The target was a BD-FAE-like domain-containing protein from Bacteroidota, possibly a single domain of it, and the binder was a nanobody.

Target sequence: MSDVAYGPDARQKMDVYLPEGRTSGTPVVVLLHGGGFVAGDKSDIAAPSRQLSEKGYVVLNMNYRLVDTAGILQTPIVHKPSAVRITEQLQDIKLAVGVAAGKAAEWKIRVDRWAIAGHSAGATLAMLYAYTDVNADGRVKVAANWAGATDFSFQDESQFDQVDPRLVEIYYRAVGYEPVNANKLAYMAVSPYWVVSSGKGKATINIRPENNELFNMPDVSATLYEAFTNVLNSKNIPNRYIEIAGADHGFSQPGNWDKVITETDIFFREEL

Starting nanobody: EVQLVESGGGLVQAGGSLRLSCVASGIPFFDGSMAWYRQPPGNERDWVATITGSKTQYADSVKGRFTVSRDNAKNTLYLQMNSLEPEDTATYYCWDSYWKIWGQGTLVTVSS

The two are predicted to dock like this:
Amino acid sequence: MSDVAYGPDARQKMDVYLPEGRTSGTPVVVLLHGGGFVAGDKSDIAAPSRQLSEKGYVVLNMNYRLVDTAGILQTPIVHKPSAVRITEQLQDIKLAVGVAAGKAAEWKIRVDRWAIAGHSAGATLAMLYAYTDVNADGRVKVAANWAGATDFSFQDESQFDQVDPRLVEIYYRAVGYEPVNANKLAYMAVSPYWVVSSGKGKATINIRPENNELFNMPDVSATLYEAFTNVLNSKNIPNRYIEIAGADHGFSQPGNWDKVITETDIFFREEL
Amino acid sequence: EVQLVESGGGLVQAGGSLRLSCVASGIPFFDGSMAWYRQPPGNERDWVATITGSKTQYADSVKGRFTVSRDNAKNTLYLQMNSLEPEDTATYYCWDSYWKIWGQGTLVTVSS
């Protein structure tokens, strides 16, 4: 089913994949595209959606409202808040989950023990949803992180001097707080690493392409993935870390998405 | 508005060369991953080449013939295509994996 509305905004739509032969035991997966919180579309992950549906999942491949980029291209850059932040994007996931859950009898789908997955920025949103109180009824039990960032925190605000100022404005708008030392806690709150460190988390598979983007922000290095694995282990949270050799951030090379979906499926079946 | 615009496509005889360009407007290029894809007539979009930082990767069908490069100062991604074959006929797209944006495509036709 294409473009199922879950809210009044044009982006509050999802594609729903209902596999044949589904039962009340058929697992449900929410999928989130990437695009730095400001871009992207559910069509970007249509193929992964079909692959998961072929493995017997009900798939909710959703769009979400995007952080405002108006004025980011001007000189000087326009400094302004966005009505849509990561907070509002998490509420969009909650709305989509609520609509799908309300259709459970009609669609013949499972009402409990759902999974969530995302690519890039969508992975960050997936983990934040799964781990925090927006997942109020605990329906989402497991997350998949496909090439996403786990830590947006900073030691000192001067680190942003090394970052493109357009990207700095985007993070200000996405988080809703100036990236200055007084606001470090706001940036920790949107970091899956620090959410887990605070004692909140769900079973998580982390799949990192070997050739992930290793720029100043977001940091998606193997070092941060290992640190995230360590904090999950320290909290006794079931997890797996897989690196896909030769893959780029988009998993573009033939066979790479097949590996991502296979490993995700194995982990989800263990944890749902 | 953030856009990627390809150029340099056209008609070329087999054995010839073309250089494609992809220019970003409204965003700078980073040292992250950018890629070229191609869509042959009536077929799905296929991966061609990726550049991540200085590292390059190529589909087996184009290795040794195609070279991907970029100039971050000019916000431009390049694809140098040599020893073109009729099988290389396709619409070529650039892709920025960080911003999740596609170019609109440029048509390459290789005549026998």

The target site consisted mostly of loops, including a glycine-rich stretch from Gly34 to Gly40 and the segments Asn211–Asn216 and Gly246–Pro254, alongside helical residues such as Arg166 and Ile170. Numbering is sequential along each chain and follows no antibody scheme. All structures and effects on binding were computed, with outcomes reflecting how a structure prediction model rated the interface.

The first variant combined I27S and S33L in CDR1 with K100S in CDR3. Ile27 had grazed target Leu73 and Arg166, the Ser33 backbone had hydrogen-bonded to target Glu213, and Lys100 had rested on target Gly34 and Gly35. The variant was inferior to the starting design by the score. It had no reliable pose, so the cause could not be traced.

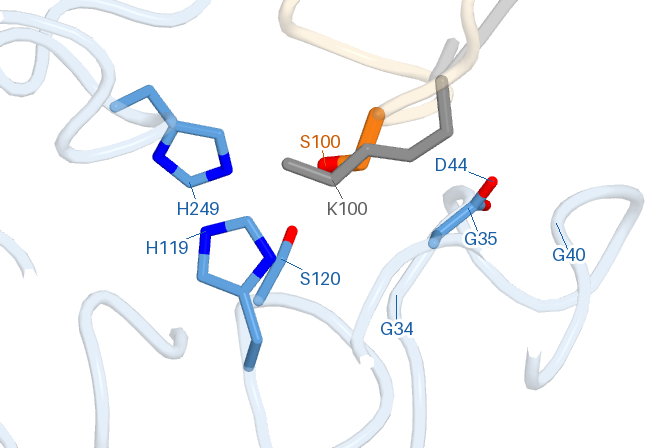
K100S near target Gly34, Gly35 and Asp44, with the old side chain gray, the new one orange and target residues blue. Each close-up shows one of several predicted models, with close polar atoms joined by dashes; the description keeps to bonds found in a majority of the models.

I27A and G32A in CDR1 were next paired with S97G in CDR3. Besides the light Ile27 contacts, Gly32 had brushed target Glu213, while Ser97 had hydrogen-bonded to it and packed against target His249. This combination came out behind in the prediction. Its placement was uncertain, although glycine would leave no side chain to meet His249.

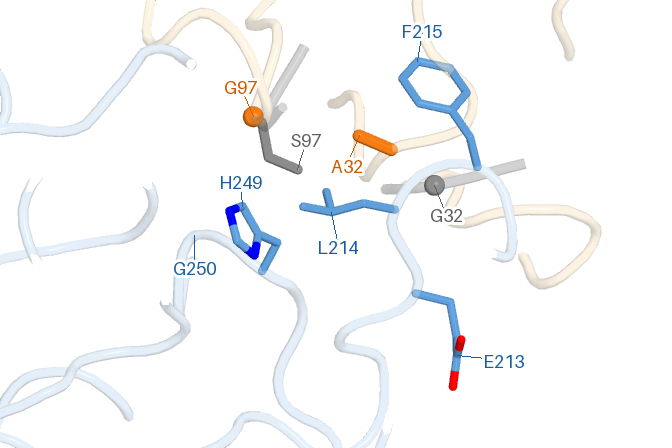
G32A and S97G near target Glu213, Phe215 and His249.

P28A, T52V and S97T altered all three CDRs. Pro28 had packed against target Asp164 and Arg166, Thr52 had lightly touched target Asn211, Asn212 and Asp248, and Ser97 had met Glu213 and His249. The score ranked the variant inferior, and the starting design remained the working design. No dependable pose emerged to explain why.

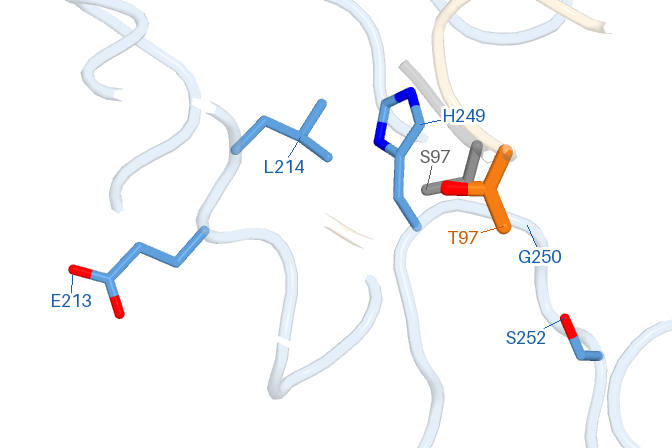
S97T near target Glu213 and His249.

S97A, Y98N and K100S were confined to CDR3. Ser97 and Lys100 had the contacts described above, and Tyr98 had packed against target Leu167 and Pro218 and hydrogen-bonded to target Tyr171. The variant came out far ahead in the prediction and became the working design. Ala97 kept the His249 packing without the hydrogen bond, Asn98 lay against target Phe215 and bonded to its backbone, and Ser100 only skimmed the glycine-rich loop. Binder Thr52, Trp95 and Trp99 gained packing on target Glu213, Gly250 and Phe215, respectively. Smaller side chains may have let CDR3 seat more closely, but no mutation was isolated.

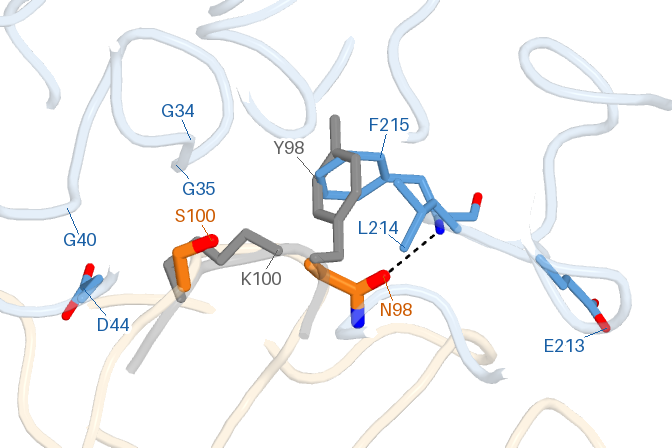
Y98N and K100S near target Phe215, Gly34 and Gly35.

G32S, K55R and I101F followed, one in each CDR. Gly32 had grazed target Glu213, Leu214 and Phe215, Lys55 had packed and hydrogen-bonded with target Asn211, and Ile101 had brushed target Ala39. By the score the variant was far superior, and all three mutations were carried forward. Ser32 packed against Glu213 and Asn216 and formed hydrogen bonds with the Phe215 backbone and with Asn216, which binder Phe30 and Asp31 also engaged. Arg55 preserved the Asn211 contacts and Phe101 packed on Ala39, while binder Gln57 lost its bond to Asn211. The new CDR1 network was a plausible, though unisolated, source of the gain.

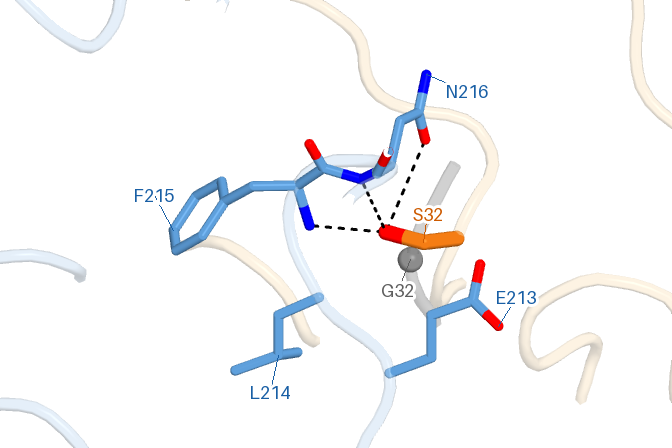
G32S near target Glu213, Phe215 and Asn216.

Another variant carried F30D and S33Y in CDR1 and T52L in CDR2. Phe30 had packed against target Asp164, Phe215 and Asn216, Ser33 had skimmed target Glu213, Leu214 and His249, and Thr52 had rested on target Asn211 and Glu213. It fell far behind in the prediction. No pose could be trusted, but charge repulsion from Asp164 or crowding by the larger residues may have contributed.

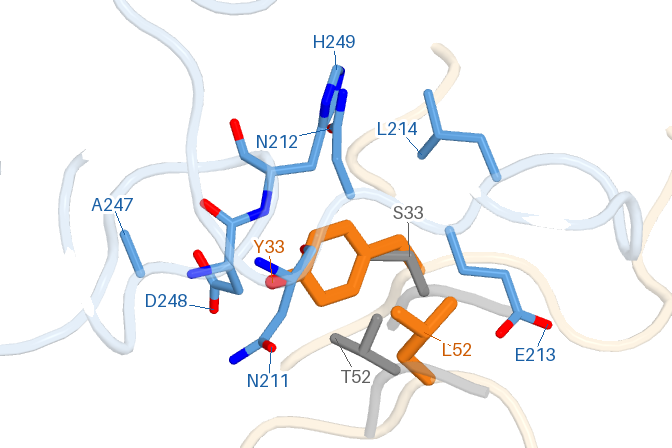
T52L and S33Y, overlaid on the working design's pose, near target Asn211, Glu213 and His249.

S32I alone replaced the serine bonded to target Phe215 and Asn216. The result was far inferior by the score. Ile32 merely brushed target Leu214, binder Phe30 lost its packing on Phe215 and Asn216, and the Asp31 backbone lost its bond to Asn216. Isoleucine is bulkier and lacks a hydroxyl, suggesting that a small polar residue here held neighbouring CDR1 contacts in place.

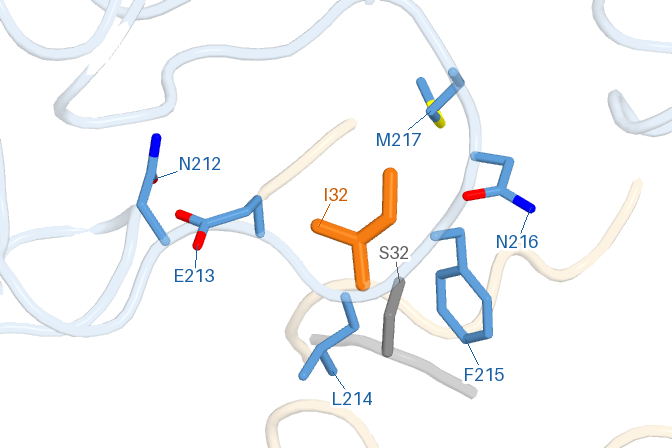
S32I near target Leu214, Phe215 and Asn216.

F30V and S32R were tested with T50I in CDR2. Phe30 and Ser32 had both engaged target Phe215 and Asn216, and Thr50 had packed and hydrogen-bonded with target Asp248. The prediction put this variant far behind, without a credible pose. Isoleucine could not replace the threonine's hydrogen bond and arginine may have been too large, but the effects were inseparable.

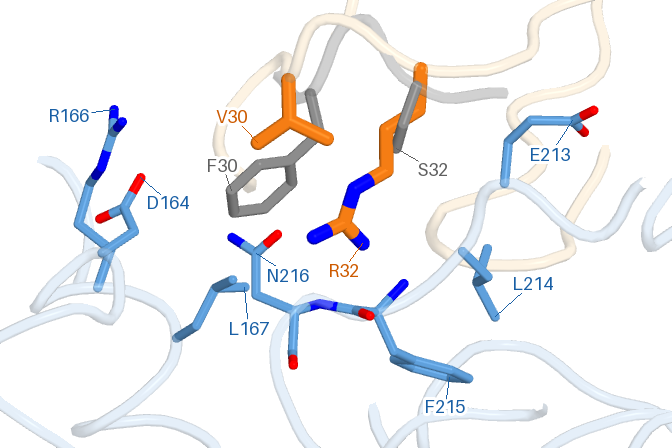
S32R and F30V near target Asp164, Phe215 and Asn216.

D31T, S32I and N98Y changed residues that had hydrogen-bonded to target Asn216 (Asp31 and Ser32) or the Phe215 backbone (Ser32 and Asn98). The variant proved far inferior by the score. Thr31 only grazed Phe215, and Ile32 packed along target Glu213 to Phe215 without hydrogen bonds. Tyr98 made backbone bonds with target Gly35 and Gly36, and binder Ser100 bonded to target Asp44. These gains apparently could not offset the lost polar network.

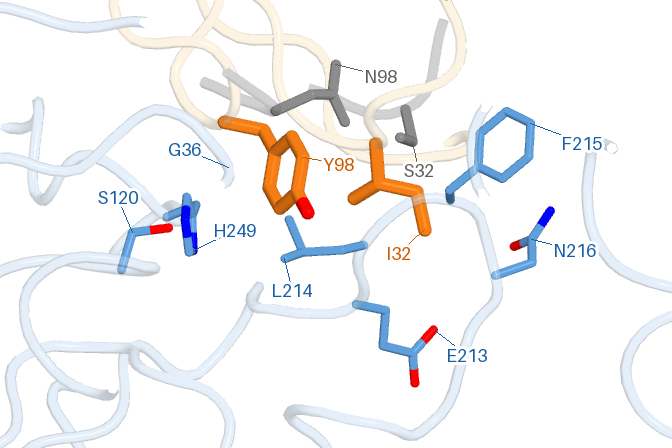
S32I and N98Y near target Gly36, Leu214 and Phe215.

P28D, Q57P and N98T spanned the three CDRs. Pro28 now sat against target Ile72, Leu73, Arg166 and Ile170, while Gln57 and Asn98 had bonded to the backbones of target Gly246 and Phe215, respectively. This set came out far behind in the prediction, and its pose was unresolved. Aspartate would probably suit the largely hydrophobic patch poorly, and proline could not donate glutamine's hydrogen bond.

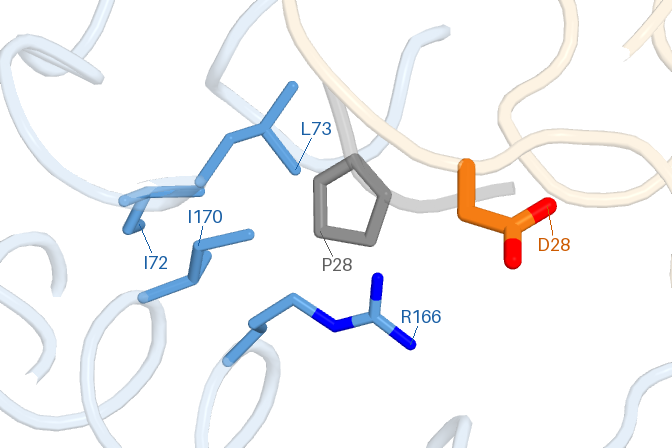
P28D near target Ile72, Leu73, Arg166 and Ile170.

F30L was combined with the reversions R55K and F101I. Phe30 had contacted target Asp164, Phe215 and Asn216, Arg55 had bonded to target Asn211, and Phe101 had rested on target Ala39. The score marked the variant as far inferior. Leu30 packed against Asp164 and Leu167 instead, Lys55 only brushed Asn211, and Ile101 still met Ala39. Binder Pro28 lost target Ile72 and Leu73, and Asp31 lost its backbone bond to Asn216. Loosening of CDR1 or CDR2 therefore seemed likelier causes than position 101.

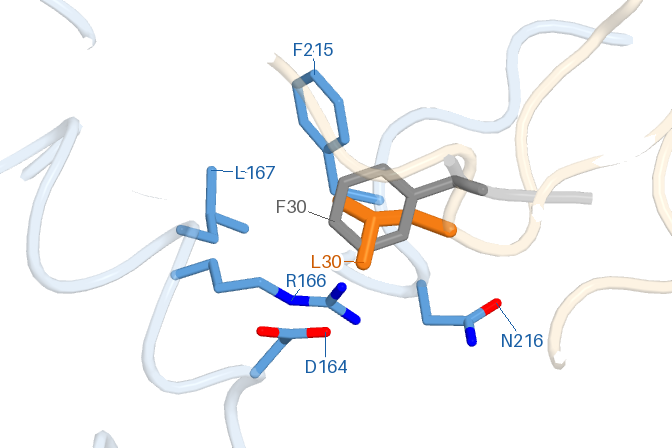
F30L near target Asp164, Leu167 and Phe215.

A97S, N98F and S100K altered CDR3, where Ala97 had packed against target His249, Asn98 had bonded to the target Phe215 backbone, and Ser100 had touched target Gly34. The variant landed far behind in the prediction. The pose shifted: Ser97 just grazed His249, Phe98 packed on target Gly36, Ile170 and Phe215 without the hydrogen bond, and Lys100 lay along the glycine-rich loop. Binder Pro28 and Phe30 both lost contacts, suggesting that added CDR3 bulk displaced CDR1.

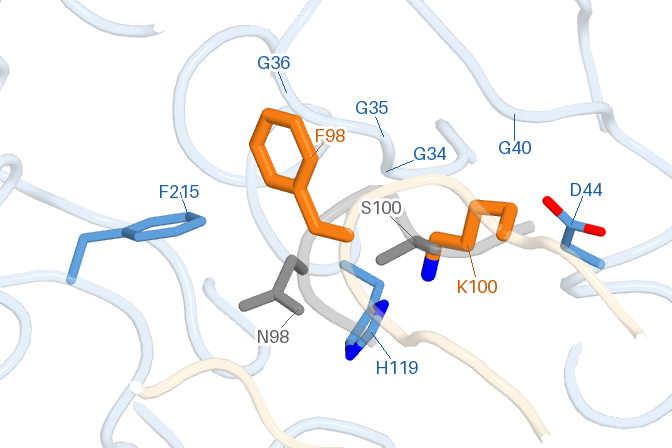
S100K and N98F near target Gly34, Gly36 and Phe215.

F101T alone replaced the CDR3 ring that had packed against target Ala39. It was superior by the score and became the working design. Thr101 scarcely reached Ala39, but binder Ser100 gained a hydrogen bond to the target Gly35 backbone. The ring was evidently dispensable, and threonine may have let its neighbour settle better.

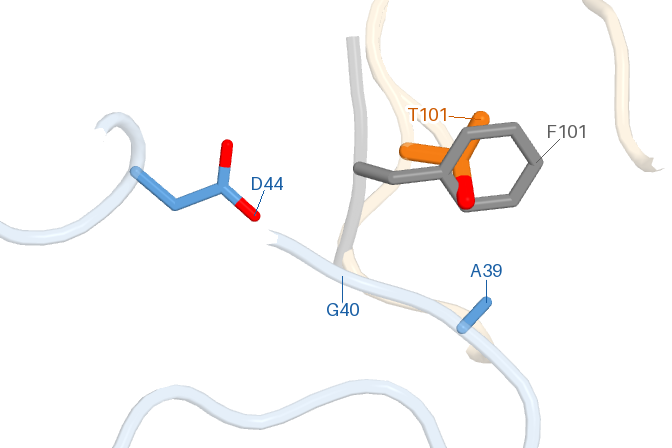
F101T near target Ala39, Gly40 and Asp44.

F29R and S33R in CDR1 were joined by T101R in CDR3. The old residues had made only light contacts: Phe29 with target Arg166, Ser33 with target Glu213, Leu214 and His249, and Thr101 with target Ala39. The variant came out far behind in the prediction and lacked a reliable pose. Crowding, or repulsion from Arg166, was possible but unconfirmed.

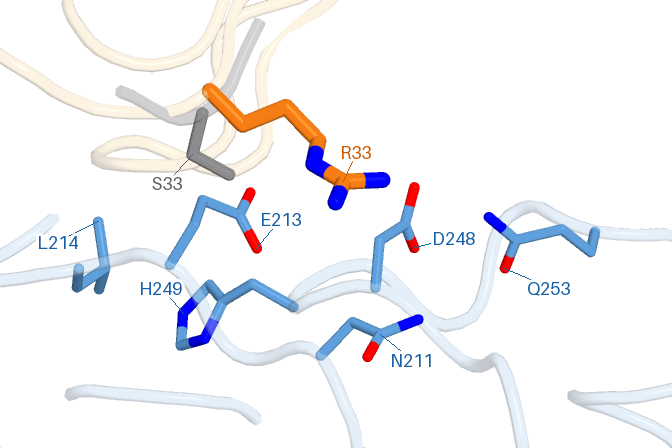
S33R near target Glu213, Leu214 and His249.

The best design overall was the F101T variant, which differed from the start by G32S, K55R, S97A, Y98N, K100S and I101T. It was far superior to the start by the score, with a confidently predicted interface.

Final nanobody: EVQLVESGGGLVQAGGSLRLSCVASGIPFFDSSMAWYRQPPGNERDWVATITGSRTQYADSVKGRFTVSRDNAKNTLYLQMNSLEPEDTATYYCWDANWSTWGQGTLVTVSS

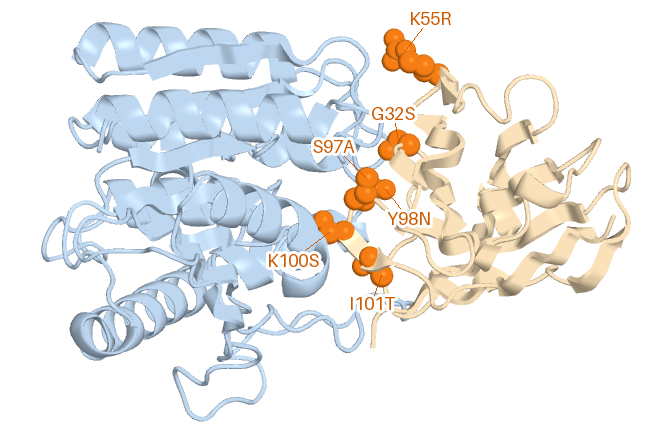
The final complex, with the target pale blue, the binder pale orange and side chains that differ from the start shown as orange spheres.

The predictions favored a binder that hydrogen-bonded to target Phe215 and Asn216 through short polar residues: Asp31, Asn98 and, most clearly, Ser32. Nonpolar packing from binder Pro28, Phe30 and Trp99 flanked this network. In CDR2, polar Thr50, Arg55 and Gln57 met target Asp248, Asn211 and Gly246, while framework Tyr37, Trp47 and Trp102 engaged target Ser252, Pro254 and Asp44. Compact residues were favored at binder positions 97, 100 and 101, facing His249 and the glycine-rich loop. The clearest substitution to avoid was isoleucine at position 32. Bulk at 33 or 98, replacement of Phe30 and charge at 28 also appeared unfavorable, although each was tested only alongside other mutations.